# Side-chain swaps in a minibinder against a bacterial alginate lyase domain protein

The target is a bacterial alginate lyase 2 domain-containing protein, or possibly one domain of it: MPSSSPGPSAGPSGSASPGPSGAAAPGRPGGGARIPAGVVNLTNWKLTLPVAKAGSSKAQEILQPQLANYAISPYFTVNGSGDGIVFQAQAGGATTSGSGYPRSELREMTGNGAQEASWSTTSGTSTMTLRAAITHLTTVKPQVTVAQVHDSSDDVLVVRLDGPHHLYAEHNGKDYGDLDNNYSLGTPFAVQFVASGGHIRISYNGVPKVDYPISSSGDYFKAGCYTQSNTSKGDAPTAYAEVVIYRLEVAHG

The starting design is a 64-residue minibinder: MSRDDDLDTVLSSPENKILYAIALAYFLAGDDAVAKAEAALEDESDRQMYYRIVKRLREERRRQ

This is the structural model for those sequences.
Amino acid sequence: MPSSSPGPSAGPSGSASPGPSGAAAPGRPGGGARIPAGVVNLTNWKLTLPVAKAGSSKAQEILQPQLANYAISPYFTVNGSGDGIVFQAQAGGATTSGSGYPRSELREMTGNGAQEASWSTTSGTSTMTLRAAITHLTTVKPQVTVAQVHDSSDDVLVVRLDGPHHLYAEHNGKDYGDLDNNYSLGTPFAVQFVASGGHIRISYNGVPKVDYPISSSGDYFKAGCYTQSNTSKGDAPTAYAEVVIYRLEVAHG
Amino acid sequence: MSRDDDLDTVLSSPENKILYAIALAYFLAGDDAVAKAEAALEDESDRQMYYRIVKRLREERRRQ
């Protein structure tokens, strides 16, 4: 028999499973700490951090089931208002073997986080819907990637801010369509990727902006903060980019 | 990799130099060997870097 909850707060935190009169979206009772998985469904994601693994210089990953209860300040936390996940990566942060740039970034998974997602632009339809704000940039090279389609070796098409104001779809240094030429930091925006029929299409705030013909396989989504600077580019190790994600959903048909 | 991640710069790390040497050896041994070596890499970032190296080696061979 488990003992009752302690004291006057005997109702369990988020026991609403039990108790809230509303059908509860998960919430923290009494204003206690909140976690990222309470803001966005993270079941089919894994996280890469700009923090080194123990005994290595390489970036740490957080997988399910740990990700379901995970937060780490300042890299992956709930924002002050409780409605968004803060992703932050500093220029001096640890990196993966595939990049010299640090990230706090989600990688699409399947099987409740147990398998790496892998789809194609030519079969079915794969959709990522994102509501986010870019809230901070590095100083010397003020550039950040917030969302990607990636294959087994390289990005296929990414959404990138080249500060101060240029938010666009990019691959290999080429602009495949501007989303916003006057972006101001902190402004929320919606982006939707739709991959089908050998195309990746991107809408910005509900307006179609990008139609990129590309046949690609082994594809998956990424979302978060992929800082496009490091100390070799002249940024201080504490300079950082930051992205807040308010909504992130993936669908496959 | 983003346009600002030069492959030669990323390959300068000791861990990636080892990956490059492995990739080259299996590339010279043929496509079956390349596939087997890639499948044995458990770290996703290592698999992706290995495959990028192999793609570069294939492109260089095609240009000859």
């Amino acid at each position: 028999m488990p003992s009752s909850s302690p004291g006057p707060s005997a109702g369990p935190s988020g026991s609403a499973s039990p108790g809230p009169s509303g059908a509860a979206a998960p919430g923290r009772p009494g204003g206690g700490a909140r976690i990222p998985a309470g803001v966005v469904n993270l079941t089919n994601w894994k996280l890469t951090l700009p923090v080194a693994k123990a005994g290595s210089s390489k970036a740490q990953e957080i997988l399910q089931p740990q990700l379901a209860n995970y937060a780490i300040s300042p890299y992956f936390t709930v924002n002050g208002s409780g409605d968004g996940i803060v992703f932050q990566a500093q220029a001096g942060g640890a990196t993966t073997s595939g990049s010299g740039y640090p990230r706090s970034e989600l990688r699409e998974m399947t099987g409740n986080g147990a398998q790496e997602a892998s789809w194609s632009t030519t079969s079915g339809t794969s959709t990522m819907t994102l509501r986010a704000a870019i809230t901070h940039l590095t100083t010397v090279k003020p550039q950040v990637t917030v969302a990607q389609v990636h294959d087994s070796s390289d990005d296929v098409l990414v959404v990138r801010l080249d500060g101060p104001h240029h938010l666009y779809a990019e691959h290999n240094g080429k602009d495949y369509g501007d989303l916003d030429n006057n972006y101001s930091l902190g402004t929320p925006f919606a982006v939707q990727f739709v991959a089908s029929g050998g195309h990746i299409r991107i809408s910005y705030n509900g307006v179609p902006k990008v139609d990129y013909p590309i046949s690609s396989s082994g594809d998956y989504f990424k979302a978060g903060c992929y800082t496009q600077s490091n100390t070799s580019k002249g940024d201080a190790p504490t300079a950082y980019a930051e992205v807040v994600i308010y909504r992130l959903e993936v669908a496959h048909g | 990799m983003s346009r600002d991640d030069d492959l030669d710069t990323v390959l300068s790390s000791p861990e990636n130099k080892i990956l490059y040497a492995i990739a080259l050896a299996y590339f010279l041994a043929g496509d079956d060997a390349v596939a087997k070596a890639e499948a044995a890499l458990e770290d996703e970032s290592d698999r992706q870097m290995y495959y990028r190296i192999v793609k570069r080696l294939r492109e260089e061979r095609r240009r000859q």

The site on the target is largely polar. Its strands supply a charged patch made of Lys46, Arg107 and Glu116, with the loop residue Glu61 nearby. One target loop runs from Thr96 to Tyr101 and is rich in serine and glycine, while another runs from Ser152 to Asp155 and leads toward Arg160, Glu170, Tyr226 and Gln228. The binder meets this surface mainly through its N-terminal loop and fourth helix.

Every structure and outcome here is a computed prediction, and none comes from a binding measurement. Each design is built from and compared with the parent, meaning the best design up to that point.

## 1. D43E and R47K

With D43E and R47K, the design scores below the parent. Binder Glu43 keeps the salt bridge that aspartate makes with target Lys53. In helix 4, however, Lys47 finds no steady partner, whereas Arg47 pairs with target Glu116. That lost bridge is the likelier cause, perhaps because lysine lacks arginine's reach and broad charged tip, but the swaps are not separated.

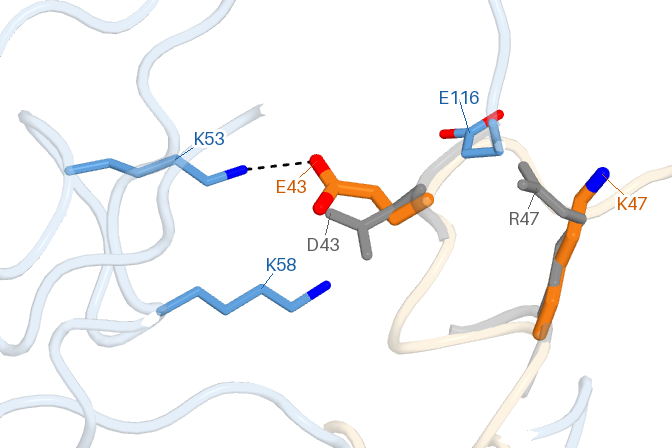
D43E and R47K near target Lys53, Lys58 and Glu116, with old side chains in gray, new ones in orange and target residues in blue. Here and below, any dashes link polar atoms that lie close in one sampled model; a bond that most other predictions lack is treated as absent in the text.

## 2. E15K and R52A

Pairing E15K with R52A ranks far worse, and the binder can no longer be placed reliably. In the parent, binder Glu15 forms a salt bridge with target Lys58, and binder Arg52 hydrogen-bonds to the backbone of target Gly98 and Ser153. Lysine would put like charges together, and alanine could not span the two target loops. Either change could account for the drop.

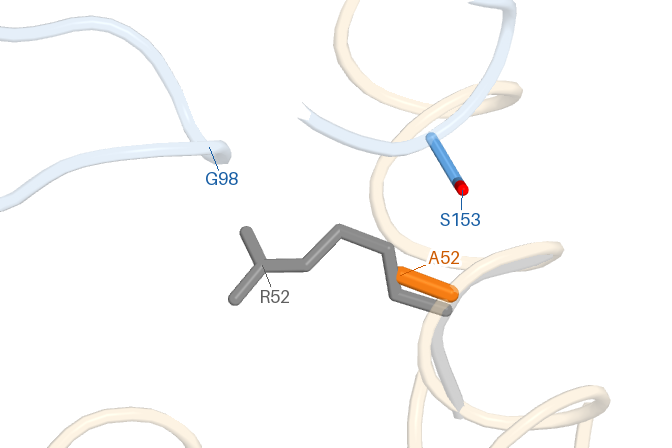
R52A beside target Gly98 and Ser153, with the variant laid onto the parent's pose.

## 3. S13Q and E44R

Together, S13Q and E44R are expected to hurt badly, leaving no trustworthy model of the complex. Binder Ser13 only grazes target Lys58, but binder Glu44 forms salt bridges with target Lys46 and Arg107. An arginine there would face positive charges with one of its own, which makes E44R the stronger suspect.

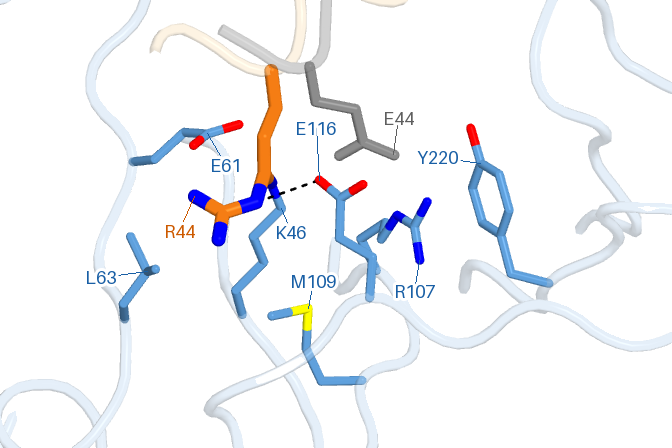
E44R among target Lys46, Glu61, Arg107 and Glu116.

## 4. S13E and E44Y

The design carrying S13E and E44Y scores far below the parent, and its position on the target is uncertain. Tyrosine at binder position 44 is bulky and neutral, so it cannot replace the salt bridges to target Lys46 and Arg107. This suggests that losing the acid is costly even without a charge reversal, although S13E may contribute.

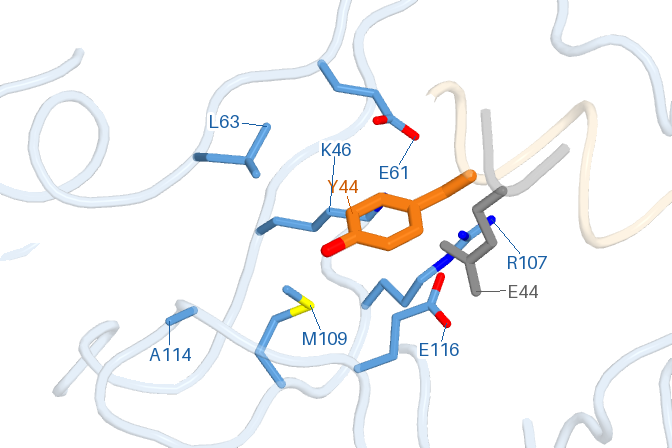
E44Y with target Lys46, Leu63, Arg107, Met109 and Glu116.

## 5. R3N and Y51T

R3N with Y51T ranks about level with the parent. Binder Arg3 pairs with target Asp162 and rests against Asn172 and Gly173, but also lies close to the target's positive Arg160. Asn3 gives up attraction and repulsion alike, and only brushes target Tyr101. Binder Thr51 keeps the tyrosine's contact with target Ser153 but loses Ser152. A new salt bridge from binder Asp46 to target Lys58 may offset the losses. The starting design remains the parent.

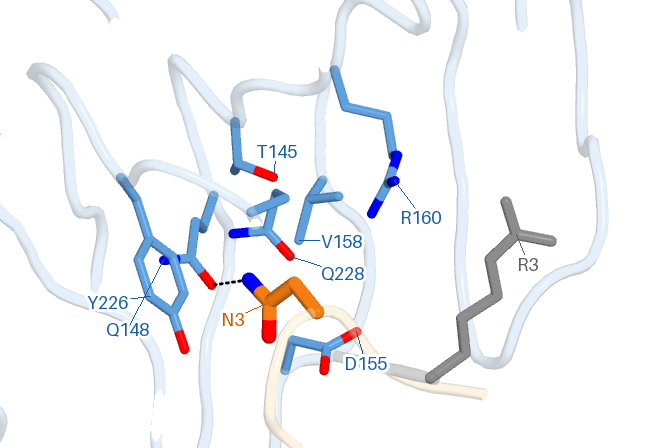
R3N near target Asp155, Arg160, Tyr226 and Gln228, with the old binder laid onto the new pose.

## 6. Y51W and R52E

Combining Y51W and R52E ranks worse, with no dependable placement of the binder. Glutamate cannot donate the hydrogen bonds that binder Arg52 gives to the backbone of target Gly98 and Ser153. Tryptophan also adds bulk where binder Tyr51 lies against target Ser152 and Ser153. As in design 2, the result is consistent with a need for Arg52 without isolating it.

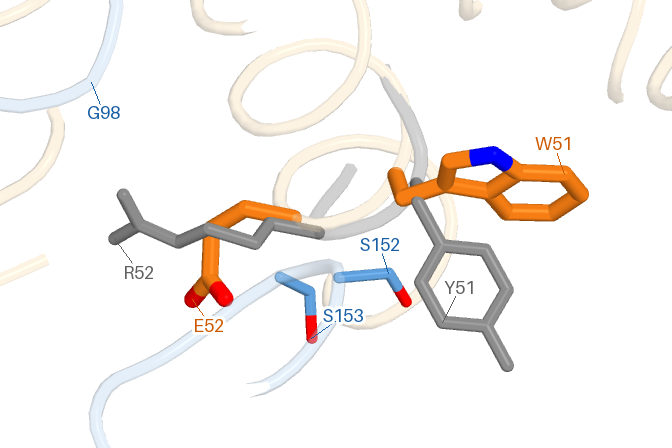
Y51W and R52E beside target Gly98, Ser152 and Ser153.

## 7. S45N and Q48V

With S45N and Q48V, the design scores above the parent. Binder Ser45 uses its backbone to hydrogen-bond with target Ser97, whereas Asn45 bonds to target Glu61 and sits against Thr96. Binder Val48 gives up the glutamine's hydrogen bond to target Tyr220 but extends its packing from Ser152 to Ser153. Elsewhere, binder Ser13 gains a hydrogen bond to target Lys58.

The longer polar reach at position 45, the compact fit at 48, or both may explain the gain. This design becomes the parent.

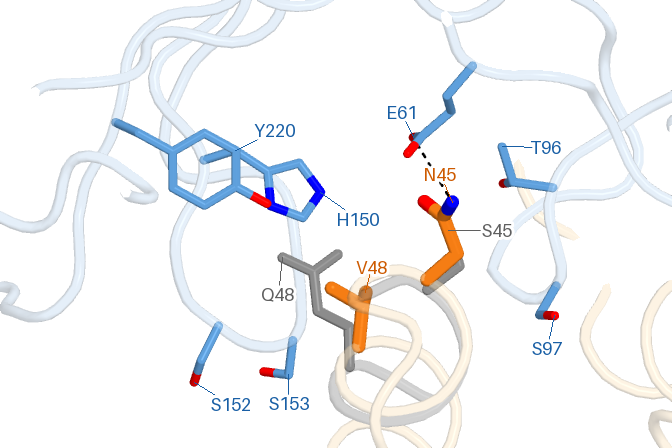
S45N and Q48V with target Glu61, Thr96, Ser97, Ser152, Ser153 and Tyr220.

## 8. R3L

R3L alone is expected to make little difference. Binder Arg3 has a salt bridge to target Asp162 and a hydrogen bond to Tyr168, while Leu3 simply lies against target Glu170 and Gly173. The arginine's polar contacts seem to bring little net benefit, possibly because nearby target Arg160 repels it. The swap is not kept.

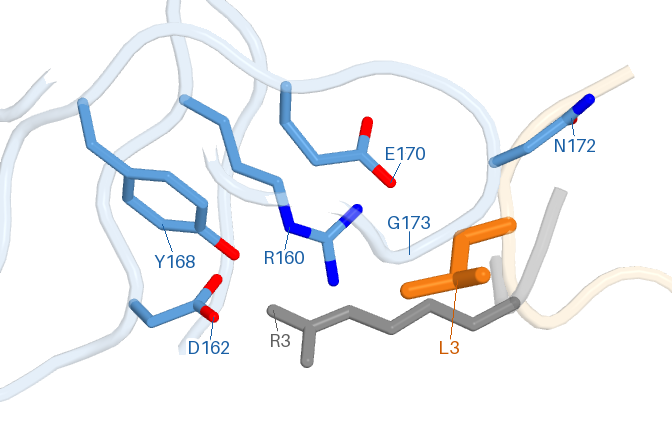
R3L among target Arg160, Asp162, Tyr168, Glu170 and Gly173.

## 9. V48E and M49L

V48E plus M49L scores on a par with the parent, which stays in place. Binder Glu48 touches target Ser153 but no longer Ser152, and binder Leu49 touches target Ser97 but no longer Gly98. The salt bridge from binder Asp4 to target Lys141 also goes, as does the bond from binder Ser13 to target Lys58. The contacts do not explain why these losses cost so little.

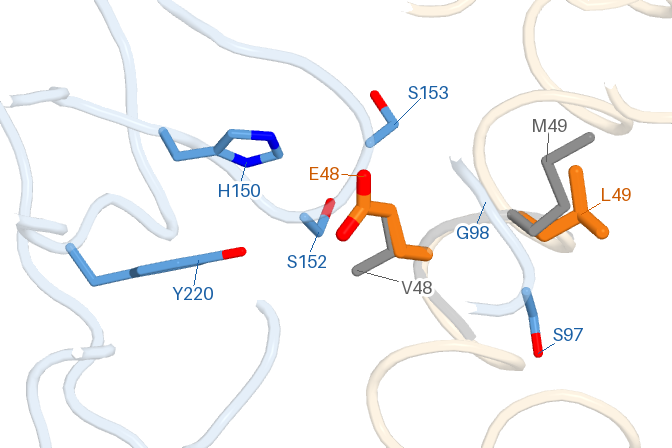
V48E and M49L with target Ser97, Gly98, Ser152 and Ser153.

## 10. E44R and K55R

When E44R comes with K55R, the design ranks far worse and has no reliable bound arrangement. K55R preserves the positive charge that binder Lys55 offers to target Asp154, so it is the milder swap. Reversing the charge of binder Glu44 next to target Lys46 and Arg107 is the more plausible cause, as in design 3.

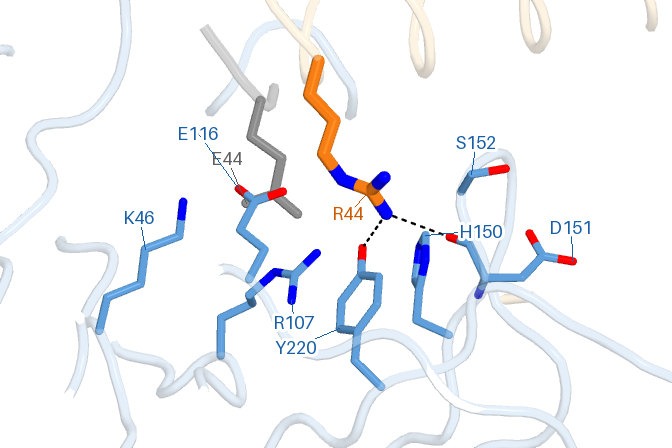
E44R with target Lys46, Arg107, Glu116 and Tyr220.

## 11. S2N and E44Y

S2N and E44Y put the design far below the parent, and the complex cannot be modelled with confidence. Binder Ser2 makes only glancing contact with target Asp155 and Asn172, so it has little to lose. E44Y gives the same result here as with a different partner in design 4, which points to the missing salt bridges of binder Glu44.

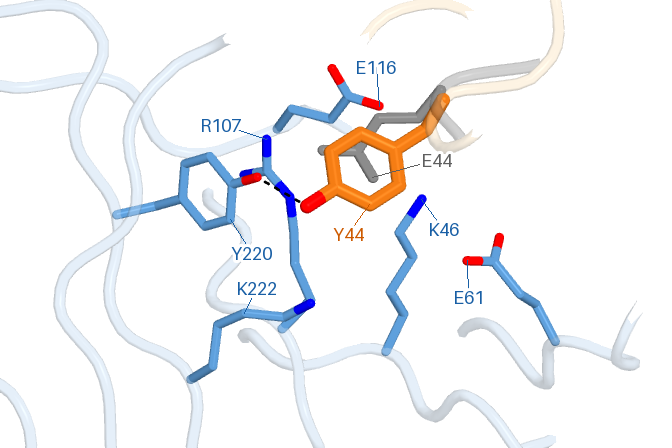
E44Y near target Lys46, Glu61, Arg107, Glu116 and Lys222.

## 12. E44Q and R47Y

The pair E44Q and R47Y is expected to hurt greatly, and the binder's placement is again unresolved. Glutamine keeps roughly the shape of binder Glu44 without its charge, and tyrosine cannot form the salt bridge from binder Arg47 to target Glu116. Shape alone seems insufficient at this charged patch, though each swap's share of the loss is unknown.

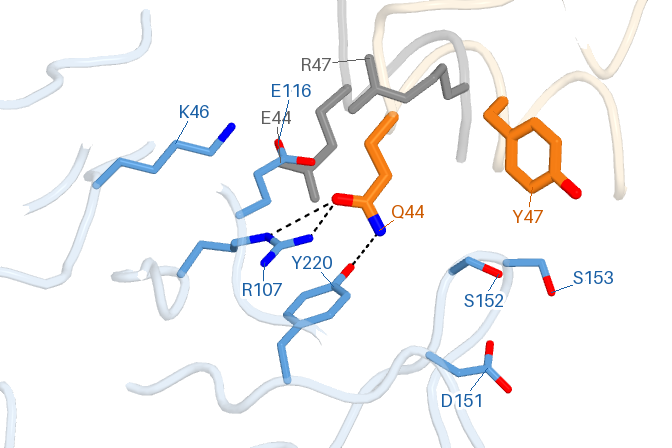
E44Q and R47Y beside target Lys46, Arg107, Glu116 and Tyr220.

## 13. Y51N

On its own, Y51N ranks better than the parent. Binder Tyr51 only leans on target Ser153, while Asn51 keeps that contact and adds a hydrogen bond to the backbone of target Ser152. Next door, binder Arg52 gains a bond to the backbone of target Ser153 and a salt bridge with Asp154.

The gain belongs to this swap, probably because a short amide suits the loop's exposed backbone. Smaller size may not be enough, since Thr51 makes no such bond in design 5. Y51N is carried forward.

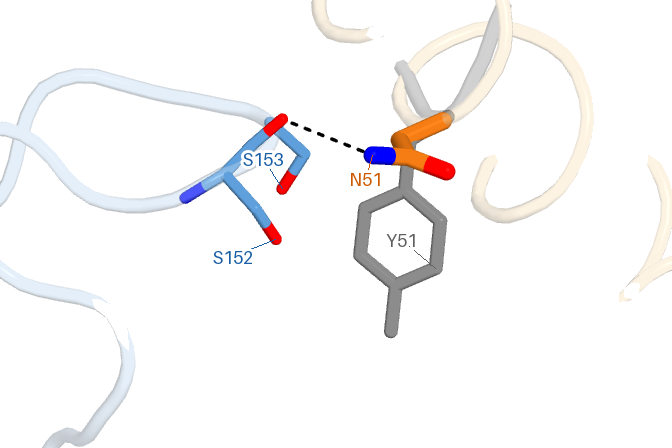
Y51N against target Ser152 and Ser153.

## 14. R3N and M49L

R3N combined with M49L scores above the parent. Binder Arg3 has salt bridges to target Asp162 and Glu170 but sits near the like-charged Arg160. Asn3 instead hydrogen-bonds to target Asp155, Arg160 and Glu170, and its backbone bonds to Tyr226 and Gln228. Binder Asp4 trades its bridge to target Arg160 for a hydrogen bond to Tyr226, and binder Arg52 loses its bond to target Ser153. Binder Leu49 covers target Ser97 and Gly98 just as methionine does.

The contacts point to Asn3, whose amide can both donate and accept hydrogen bonds among mixed charges. Yet R3N forms no such network in design 5, so its effect appears to depend on the surrounding sequence, and M49L cannot be ruled out. Both swaps pass into the parent.

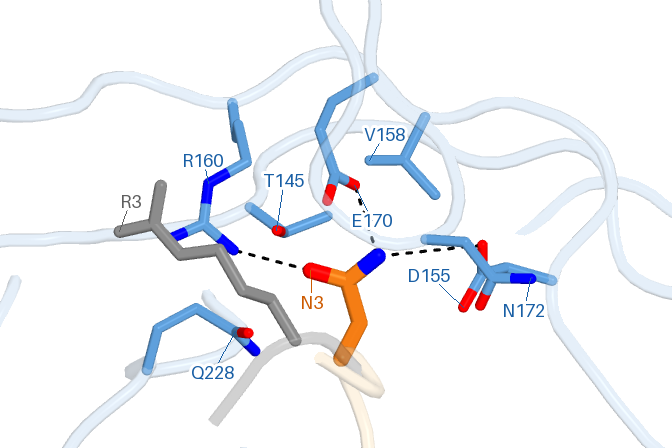
R3N with target Asp155, Arg160, Glu170 and Gln228, with the old binder laid onto the new pose.

## 15. D5I and E44D

D5I together with E44D is expected to hurt. Binder Ile5 still touches target Gly100, but loses the aspartate's packing against target Tyr101, hydrogen bond to Asn230 and salt bridge with Lys233. Binder Asp44 keeps the bridges to target Lys46 and Arg107, though the shorter side chain no longer lies against Arg107. Either swap may be responsible. The drop is smaller than in the designs that remove the acid at position 44, which supports a role for its charge.

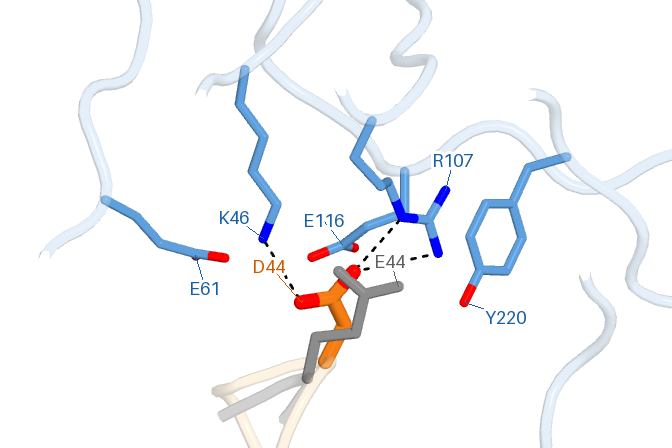
E44D among target Lys46, Glu61, Arg107 and Glu116.

## 16. E38Y and N45S

The design with E38Y and N45S ranks worse than the parent. In helix 3, binder Glu38 has no lasting target contact, and Tyr38 only skims target Ser152. Binder Ser45 hydrogen-bonds to target Ser97 but loses the asparagine's bond to Glu61, while binder Asp5 and Val10 lose packing against target Gly100 and Ser99, respectively. Read alongside design 7, this suggests a preference for Asn45, although neither design changes it alone.

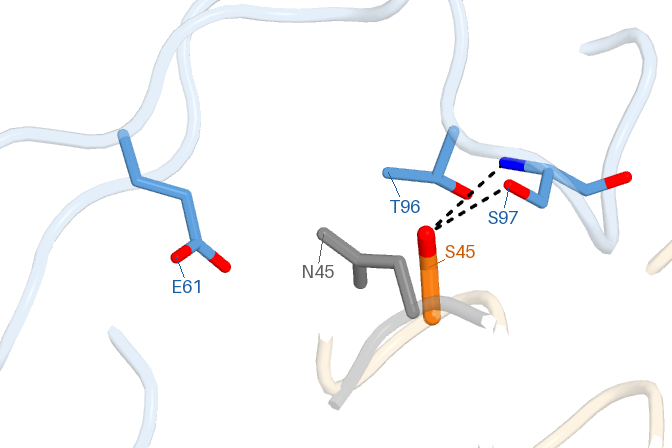
N45S beside target Glu61, Thr96 and Ser97.

## What this target wants from a binder

Design 14 is the best overall. It carries R3N, S45N, Q48V, M49L and Y51N, ranks far better than the start, and has a confidently predicted interface.

Its sequence is: MSNDDDLDTVLSSPENKILYAIALAYFLAGDDAVAKAEAALEDENDRVLYNRIVKRLREERRRQ

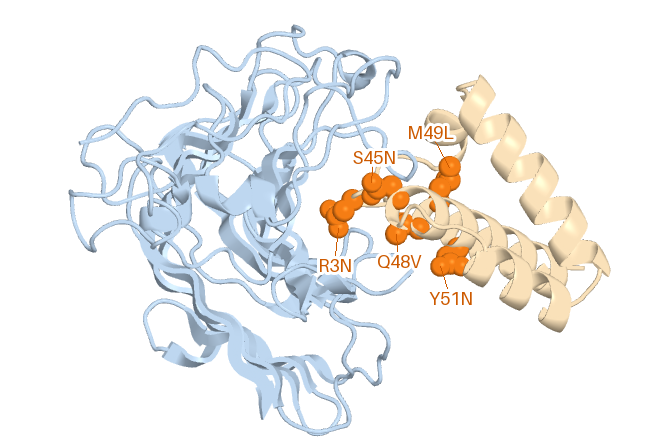
The whole final complex, with the target in pale blue, the binder in pale orange and the side chains that differ from the start as orange spheres.

The predictions most consistently favor an acid at binder position 44, facing target Lys46 and Arg107. Glutamate is the best-supported choice, and every design with arginine, tyrosine or glutamine there ranks far worse. They also favor keeping binder Arg47 opposite target Glu116 and binder Arg52 against the backbone of target Gly98, though all of this evidence comes from paired swaps.

Along the target's loops, compact side chains and well-placed amides are favored. Binder Asn51, bonded to the backbone of target Ser152, is the only gain traced to a single swap. Binder Asn45 appears to suit target Glu61 and Thr96. Binder Val48 and Leu49 supply packing at positions that seem more tolerant of change.

In the binder's N-terminal loop, the favored arrangement is polar: Asn3 among target Asp155, Arg160 and Glu170, Asp4 bonded to target Tyr226, and Asp5 reaching target Asn230 and Lys233. The Asn3 network does not form in every sequence background, so it needs checking in each new one. The predictions argue against removing the negative charge at position 44, replacing the arginines at 47 and 52, or trading Asp5 for a hydrophobic side chain.